# Variants of a minibinder against a bacterial ImmA/IrrE family metallo-endopeptidase

Target metallo-endopeptidase: MPELQTLDPVAETIITFLHKIGLTVRYTALDDTTFLPGLHLEPGGLVVDPEKLKYPGDLLHEAGHLAVMTPERRSSTGQKAGDDLGDEIGAQCWSYAAAMHLRLPPQVVFHLDGYKGAADALIGNYSSGTIGVPLLQWMGLTLDTQRAAAEGKAPYPVMQRWLRQE

Starting binder, 71 residues: SKSELELEIERYVPLAREKQGDEAADRFEADARHILSDVEQMSPDFDLFKYAGFSLNEAAKVIIRFLAQRR

Co-folded model of the target and the binder:
Amino acid sequence: MPELQTLDPVAETIITFLHKIGLTVRYTALDDTTFLPGLHLEPGGLVVDPEKLKYPGDLLHEAGHLAVMTPERRSSTGQKAGDDLGDEIGAQCWSYAAAMHLRLPPQVVFHLDGYKGAADALIGNYSSGTIGVPLLQWMGLTLDTQRAAAEGKAPYPVMQRWLRQE
Amino acid sequence: SKSELELEIERYVPLAREKQGDEAADRFEADARHILSDVEQMSPDFDLFKYAGFSLNEAAKVIIRFLAQRR
């Protein structure tokens, strides 16, 4: 499948970033059984069907799941992230920070088709000091305002690390 | 009456203190009460995780439990 012919420039921006932080992205044809259109997980990375990928921001959301996994879980994950609510909040919080890092509108990740009327509230939650930041800080990925100031560093949405190490 | 989140925090503070000591437990409580404050400021009618089938309070409780496990 021709890479440039079928990929949204936003998807290309995201995939370049995912490679830089140490995740793999592999292209293959996928059938219509994936939970997200044209996308599923594999150990250490994402599997993408460029013809079926509908929402580039789903790349960041799924990468967020890999990012908040321990290295052991990340290297052994199945095609779908589990239903753990903490993992979902971590992934959302991570994906917002990634969107800000890439200078993408947060609606790229929190799109109406995936989140309906919740999109604006989720964006508000993650932009204004949020339920997820203590979790990402616990994982060693970012710092809240108080701890960042104490360490002379920038707080969330600036990330200190993109992938959880333990 | 106390909210579910407040009861969850109260349940886990002494467990964090026993397992990880006073400094870690104080840090857990501060983080957990920040979550409580954020949840209390959100619209009560909005279900942030409706797509995933969970309420905001259930999500917050899960995060508080994660925070309590810190060394």
């Amino acid at each position: 499948m021709p890479e440039l012919q079928t990929l949204d420039p936003v998807a290309e921006t995201i995939i370049t970033f995912l490679h830089k932080i140490g995740l793999t992205v592999r292209y293959t044809a996928l059938d219509d059984t994936t939970f997200l259109p044209g996308l599923h997980l594999e150990p250490g990375g994402l599997v993408v069907d460029p013809e079926k990928l509908k929402y580039p921001g789903d790349l960041l959301h799924e990468a967020g799941h890999l990012a908040v996994m321990t290295p052991e879980r990340r290297s052994s994950t199945g095609q779908k992230a589990g239903d753990d609510l903490g993992d979902e909040i971590g992934a959302q919080c991570w994906s917002y920070a990634a969107a800000m890092h890439l200078r993408l509108p947060p609606q790229v990740v929190f799109h109406l088709d995936g989140y309906k009327g919740a999109a604006d509230a989720l964006i508000g939650n993650y932009s204004s000091g949020t339920i997820g930041v203590p979790l990402l800080q616990w994982m060693g990925l970012t710092l809240d305002t108080q701890r960042a100031a104490a360490e002379g560093k920038a707080p969330y949405p600036v990330m200190q690390r993109w992938l959880r190490q333990e | 009456s106390k909210s579910e989140l407040e009861l969850e925090i109260e349940r886990y503070v002494p467990l964090a203190r026993e397992k990880q000591g006073d400094e870690a437990a104080d840090r857990f409580e501060a983080d957990a009460r920040h979550i409580l404050s954020d949840v209390e400021q959100m619209s009560p009618d909005f279900d942030l995780f409706k797509y995933a089938g969970f309420s905001l309070n259930e999500a917050a409780k899960v995060i508080i439990r994660f925070l309590a496990q810190r060394r």

The site on the target includes hydrophobic helix residues such as L85, I89, L122, L135 and W138, loop residues Y115, T130 and I131, and polar or charged groups at Q92, D144 and R147.

All structures and binding outcomes here come from computation, not experiment. Each variant is compared with its parent, the best design up to that point.

## 1. D31M

What does D31M do in helix 2 of the starting binder, which has no reliable placement on the target?

It is predicted to weaken binding and is dropped. The placement stays uncertain, so no contacts explain the result.

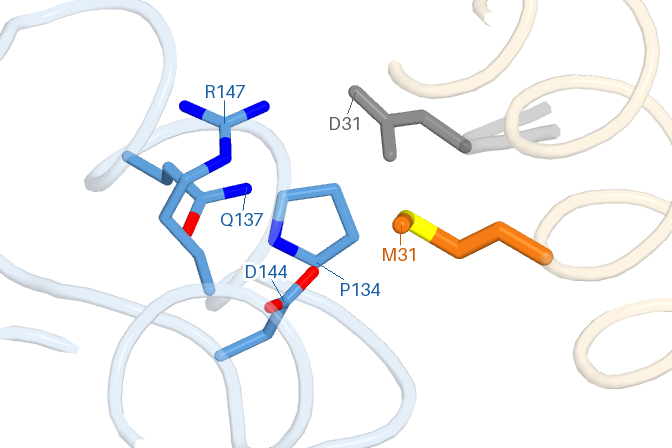
D31M near target P134, Q137, D144 and R147, with the old side chain gray, the new one orange and target residues blue. Each close-up shows one of several predicted models, with close polar atoms joined by dashes; a bond that most other predictions lack is treated as absent in the text.

## 2. Y51E/F54L/L67F/R70M

How does the same parent respond to Y51E/F54L/L67F/R70M, which changes L67 in helix 3 and three loop residues?

The variant is inferior by the score, and the parent stays. It too lacks a dependable binding geometry, and no single mutation can be blamed.

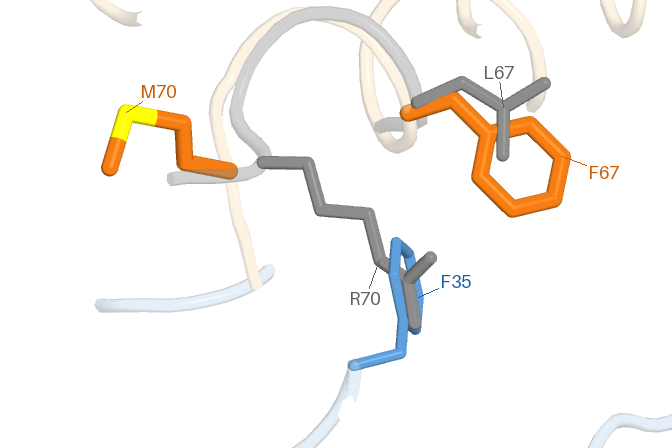
L67F and R70M near target F35, with the old binder superimposed on the new pose.

## 3. F66I

What happens when F66I replaces an aromatic ring in helix 3, whose contacts are uncertain, with a branched aliphatic side chain?

This is predicted to strengthen binding greatly, and the variant becomes the parent. The binder now has a well-defined placement, with I66 against target L135 and W138. The ring was probably too bulky or rigid for this spot.

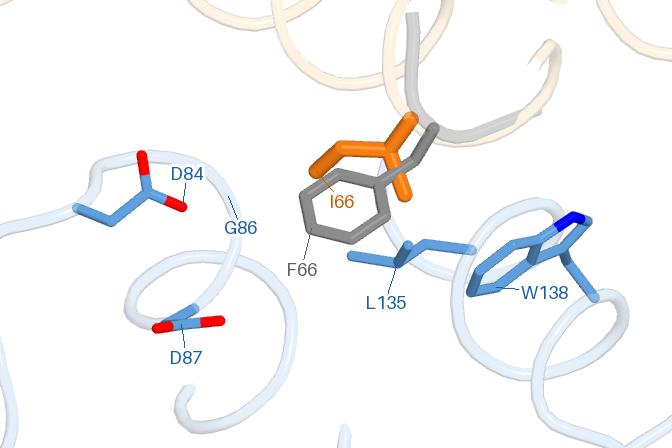
F66I with target D84, G86, D87, L135 and W138.

## 4. L48A/I66V

Binder loop residue L48 grazes target A121, while I66 meets target L135 and W138. What comes of shortening both with L48A/I66V?

The variant is expected to be a stronger binder, and both mutations are kept. A48 rests against target A121 and L122, and V66 retains its partners. Binder Y51 gains target A118, while binder I63 loses target I131. The loop may settle closer, though neither mutation is tested alone.

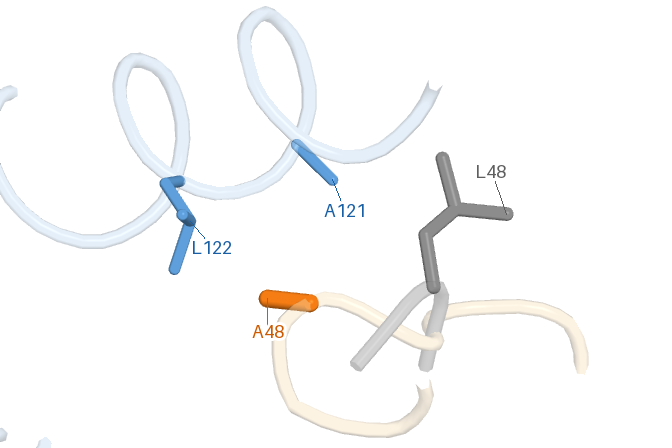
L48A beside target A121 and L122.

## 5. D38Q/Q69F

Binder D38 in helix 2 brushes target G129 and T130, and loop residue Q69 has a backbone hydrogen bond to target W138. How does D38Q/Q69F fare?

It is far inferior by the score and is discarded. The binder can no longer be placed with confidence, leaving no contacts to show which mutation is responsible.

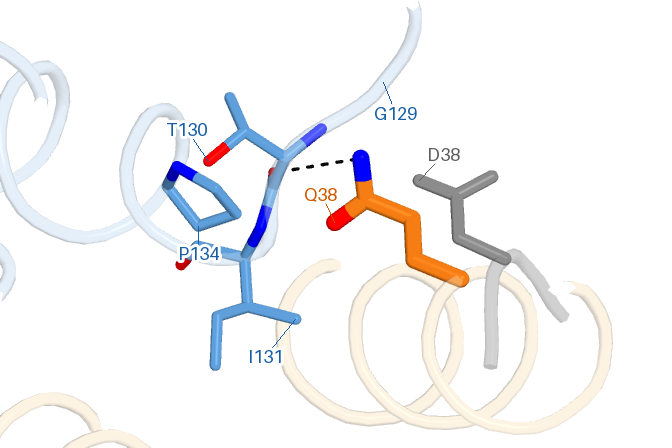
D38Q near target G129, T130, I131 and P134.

## 6. A52L

Binder loop residue A52 makes no consistent contact with the target. What does enlarging it with A52L do?

The variant is expected to be a much stronger binder and takes over as parent. L52 only skims target L85 and E88, and binder I35 loses target I131. Extra hydrophobic cover or a steadier loop may help, but these contacts do not explain so large a gain.

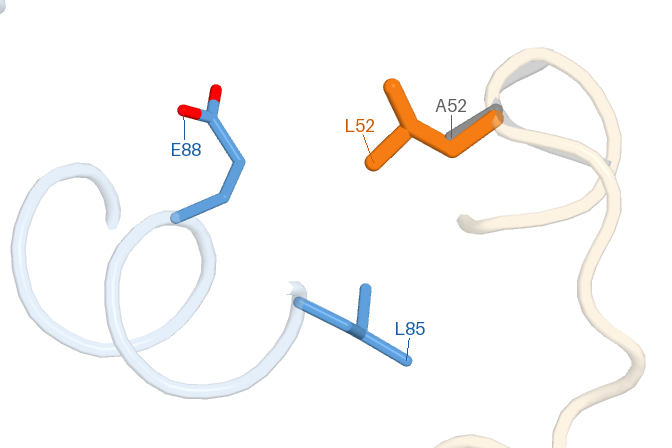
A52L beside target L85 and E88.

## 7. V66M

Binder V66 lies against target L135 and W138. Does the longer, flexible side chain of V66M matter?

Predicted binding is essentially unchanged, so valine stays. M66 meets target G86 and L135 but leaves W138, while binder H34 gains packing and a hydrogen bond with target D144. These changes may offset each other.

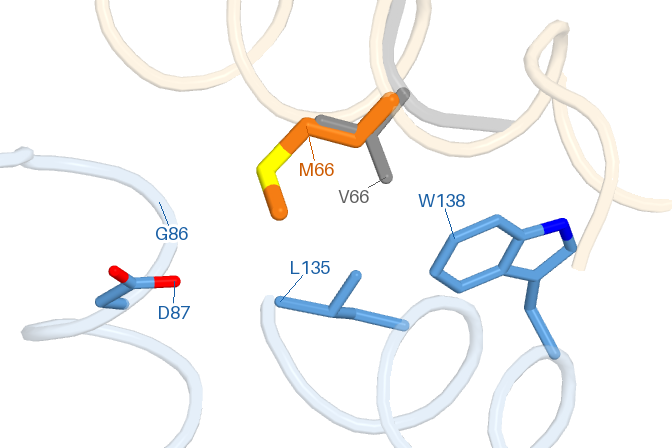
V66M with target G86, D87, L135 and W138.

## 8. Y51L

Binder loop residue Y51 hydrogen-bonds to target Q92 and lies against Y115, A118 and L122. What follows from Y51L?

The mutation is predicted to weaken binding sharply and is rejected. L51 keeps only target A118. Binder L52 and I63 gain contacts, while M42 and F46 lose theirs. Tyrosine likely suits this pocket because its ring spans the nonpolar surface while its hydroxyl reaches a polar partner.

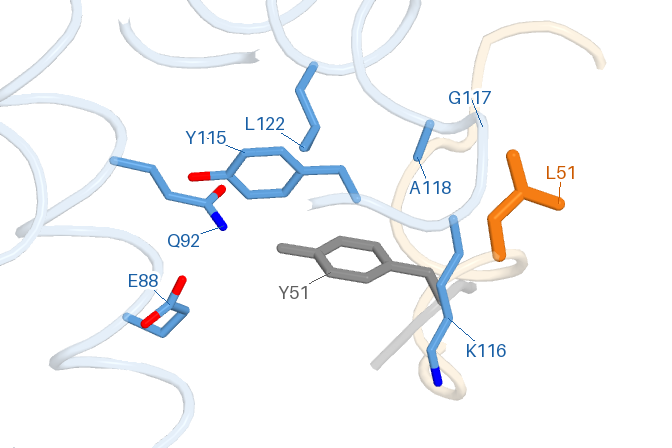
Y51L among target Q92, Y115, A118 and L122.

## 9. F49N/L67M

Binder loop residue F49 contacts target I89, L122 and I131, and L67 in helix 3 contacts target P134 and W138. What is the effect of F49N/L67M?

A much weaker binder is expected, so the parent stands. N49 has no lasting contact, and neighbouring A48 loses target A121 and L122. M67 keeps leucine's partners and adds a backbone hydrogen bond to target W138. The lost ring is the likelier cause, though the pairing leaves that unproven.

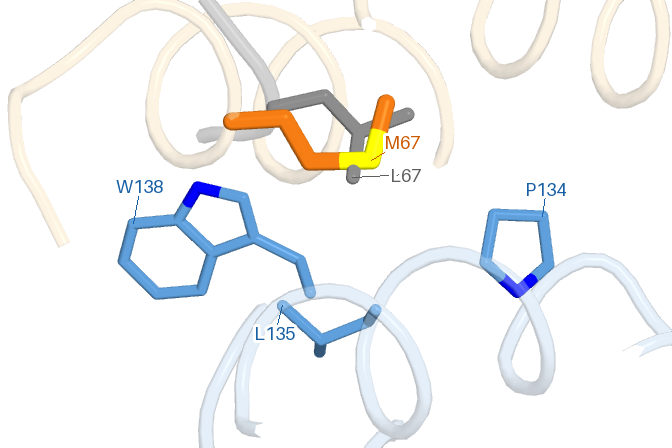
L67M with target P134, L135 and W138.

## 10. F54V

Binder loop residue F54 leans on target L85. What if F54V removes its ring?

The variant is level with the parent by the score and is not adopted. V54 still reaches target L85, suggesting that a smaller hydrophobic group suffices. Elsewhere, the binder gains packing at target I131 and loses it at T130.

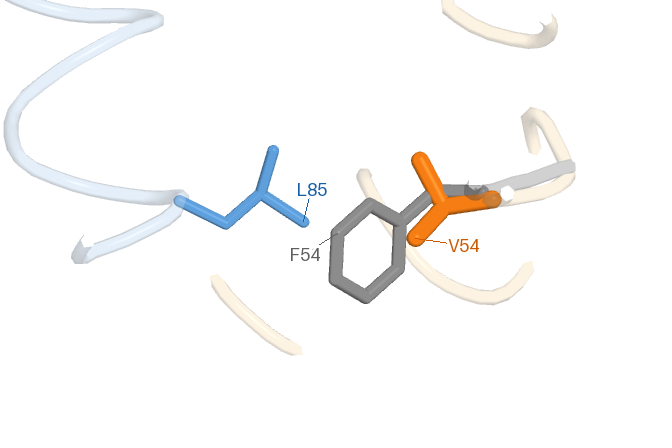
F54V beside target L85.

## 11. A48V

Binder A48 sits against target A121 and L122. How does the added bulk of A48V play out?

It makes little difference to predicted binding, and alanine remains. V48 keeps both partners and adds target N125, so there appears to be room for a small branch but no clear reward.

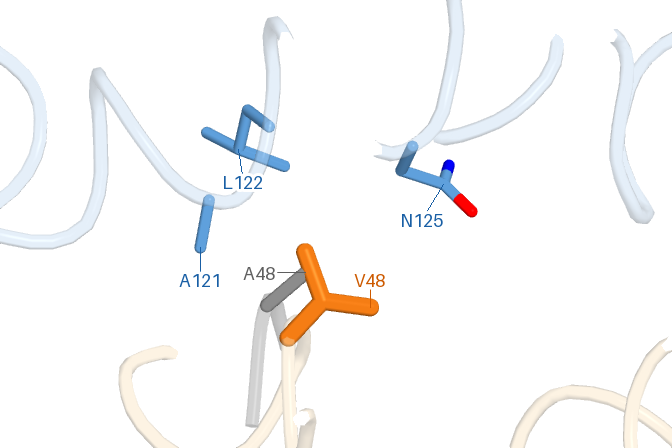
A48V with target A121, L122 and N125.

## 12. F54V/V62M/I63M/R70P

Binder F54 and V62 contact target L85, binder I63 contacts target I89 and L135, and binder R70 grazes target W138. What does F54V/V62M/I63M/R70P do?

It is superior by the score, and all four mutations carry forward. In helix 3, M62 spans target L85, G86 and L135, while M63 covers target I131, P134 and L135. V54 and P70 keep the earlier contacts. Binder H34 gains a hydrogen bond to target D144, and binder F49 reaches target N125. The flexible methionines may fit this hydrophobic surface better, but their contribution is not isolated.

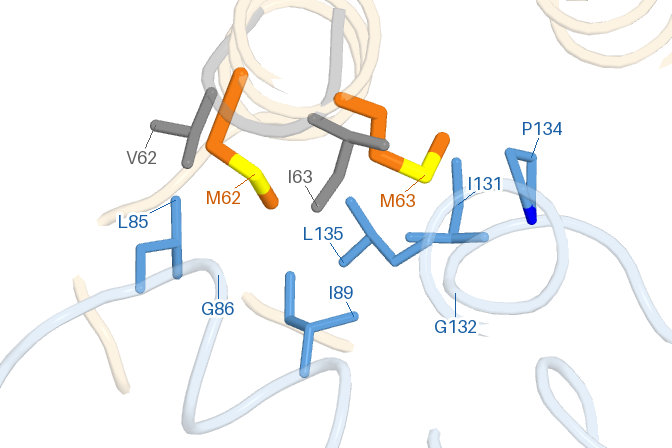
V62M and I63M among target L85, G86, I89, I131, P134 and L135.

## 13. R27H/V54P

Binder R27 in helix 2 lies against target R147 despite their shared positive charge, and binder V54 touches target L85. How does R27H/V54P compare?

It is predicted to weaken binding greatly and is set aside. H27 still meets target R147, without the charge repulsion, but P54 leaves the target, and binder H34, F46 and L56 lose contacts. Proline may distort the loop, although the histidine could also contribute.

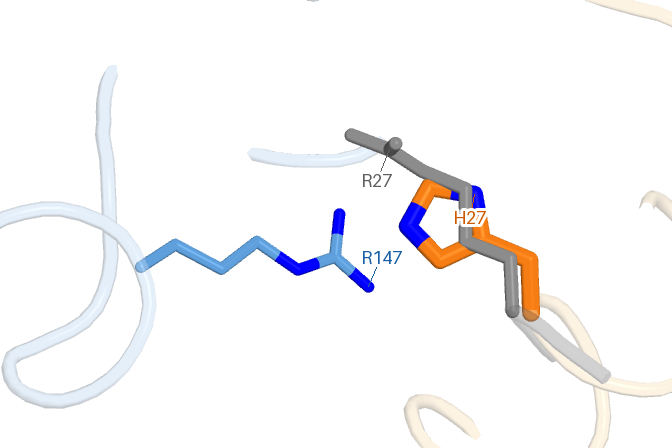
R27H beside target R147.

## 14. H34Q/F49I

Binder H34 in helix 2 hydrogen-bonds to target D144 and contacts Q146, while binder F49 covers target I89, L122, N125, Y126 and I131. What results from H34Q/F49I?

By the score it is far inferior, and the parent is retained. Q34 scarcely reaches target D144, and I49 holds only target I89. Together with F49N, this suggests that position 49 needs a broad hydrophobic ring, though both variants carry a second mutation.

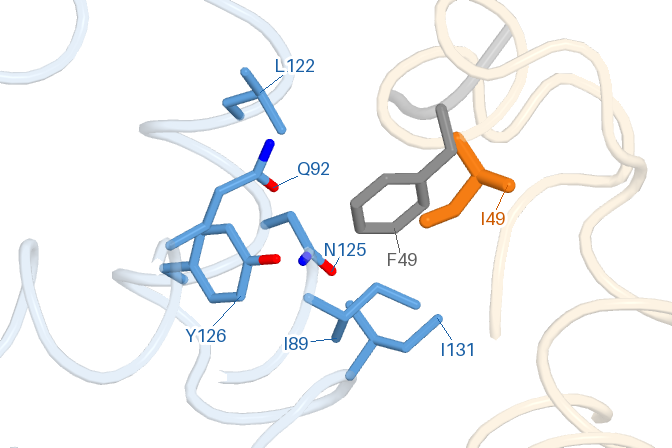
F49I among target I89, L122, N125, Y126 and I131.

## 15. A48T

What happens if A48T adds a hydroxyl where binder A48 meets target A121 and L122?

Binding is expected to stay about the same, and the parent keeps alanine. T48 holds both partners, although the binder loses packing at target N125 and Y126. The position seems to accept various small side chains.

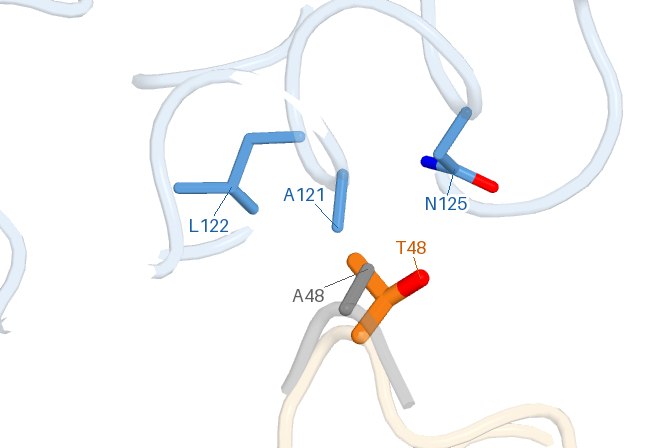
A48T with target A121, L122 and N125.

## 16. D31Q

Binder D31 in helix 2 forms a salt bridge with target R147 but also lies near the negative target D144. What does neutralizing it with D31Q do?

The variant is expected to be a far weaker binder and is not kept. Q31 only brushes target Q137, and binder H34 loses its hold on target D144. The salt bridge probably outweighs the nearby repulsion and helps position the helix. That is consistent with D31M, although its geometry was uncertain.

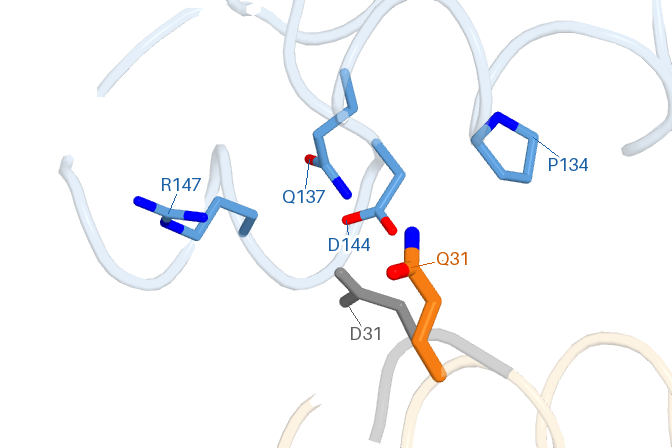
D31Q near target P134, Q137, D144 and R147.

## 17. M42E/V66N

Binder loop residue M42 rests on target T130, and binder V66 on target L135 and W138. What comes of making both polar with M42E/V66N?

The pair is predicted to weaken binding substantially, so neither is adopted. E42 hardly reaches target T130, and N66 trades its hydrophobic partners for a hydrogen bond to target D84. That bond probably cannot repay the lost packing, though either mutation could dominate.

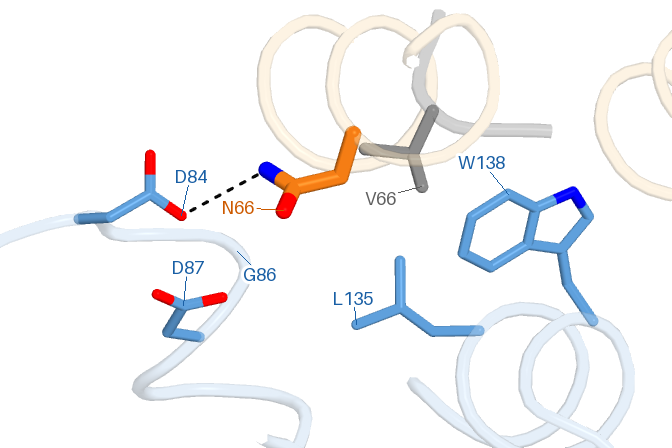
V66N with target D84, G86, D87, L135 and W138.

## What does this target want from a binder?

The best design overall is variant 12, which carries L48A/A52L/F54V/V62M/I63M/F66V/R70P relative to the start. It is far superior to the start by the score and has a confidently predicted interface.

Final binder: SKSELELEIERYVPLAREKQGDEAADRFEADARHILSDVEQMSPDFDAFKYLGVSLNEAAKMMIRVLAQPR

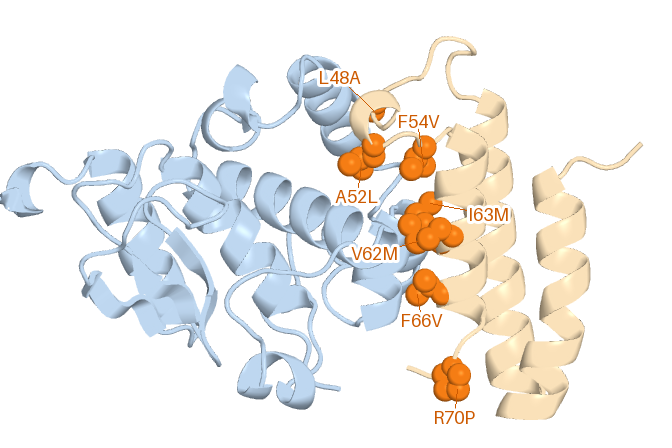
The final complex, with the target pale blue, the binder pale orange and side chains that differ from the start as orange spheres.

In the binder's central loop, the predictions favor aromatic anchors. Y51 packs by target Y115, A118 and L122 while hydrogen-bonding to Q92. Binder F49, on less direct evidence, serves to cover target I89, L122 and I131. Leucine is much preferred to alanine at binder position 52, position 48 accepts small residues, and position 54 takes valine or phenylalanine.

Along helix 3, they favor nonaromatic hydrophobic side chains at binder positions 62, 63, 66 and 67, facing the target surface around P134, L135 and W138. On helix 2, they favor an acidic residue at 31 opposite target R147, and possibly histidine at 34 beside target D144.

The predictions argue most directly against phenylalanine at binder position 66, leucine at 51 and loss of the charge at 31. Variants with paired mutations also suggest avoiding loss of the ring at 49, proline at 54, polar residues at 42 and 66, and the combination D38Q/Q69F.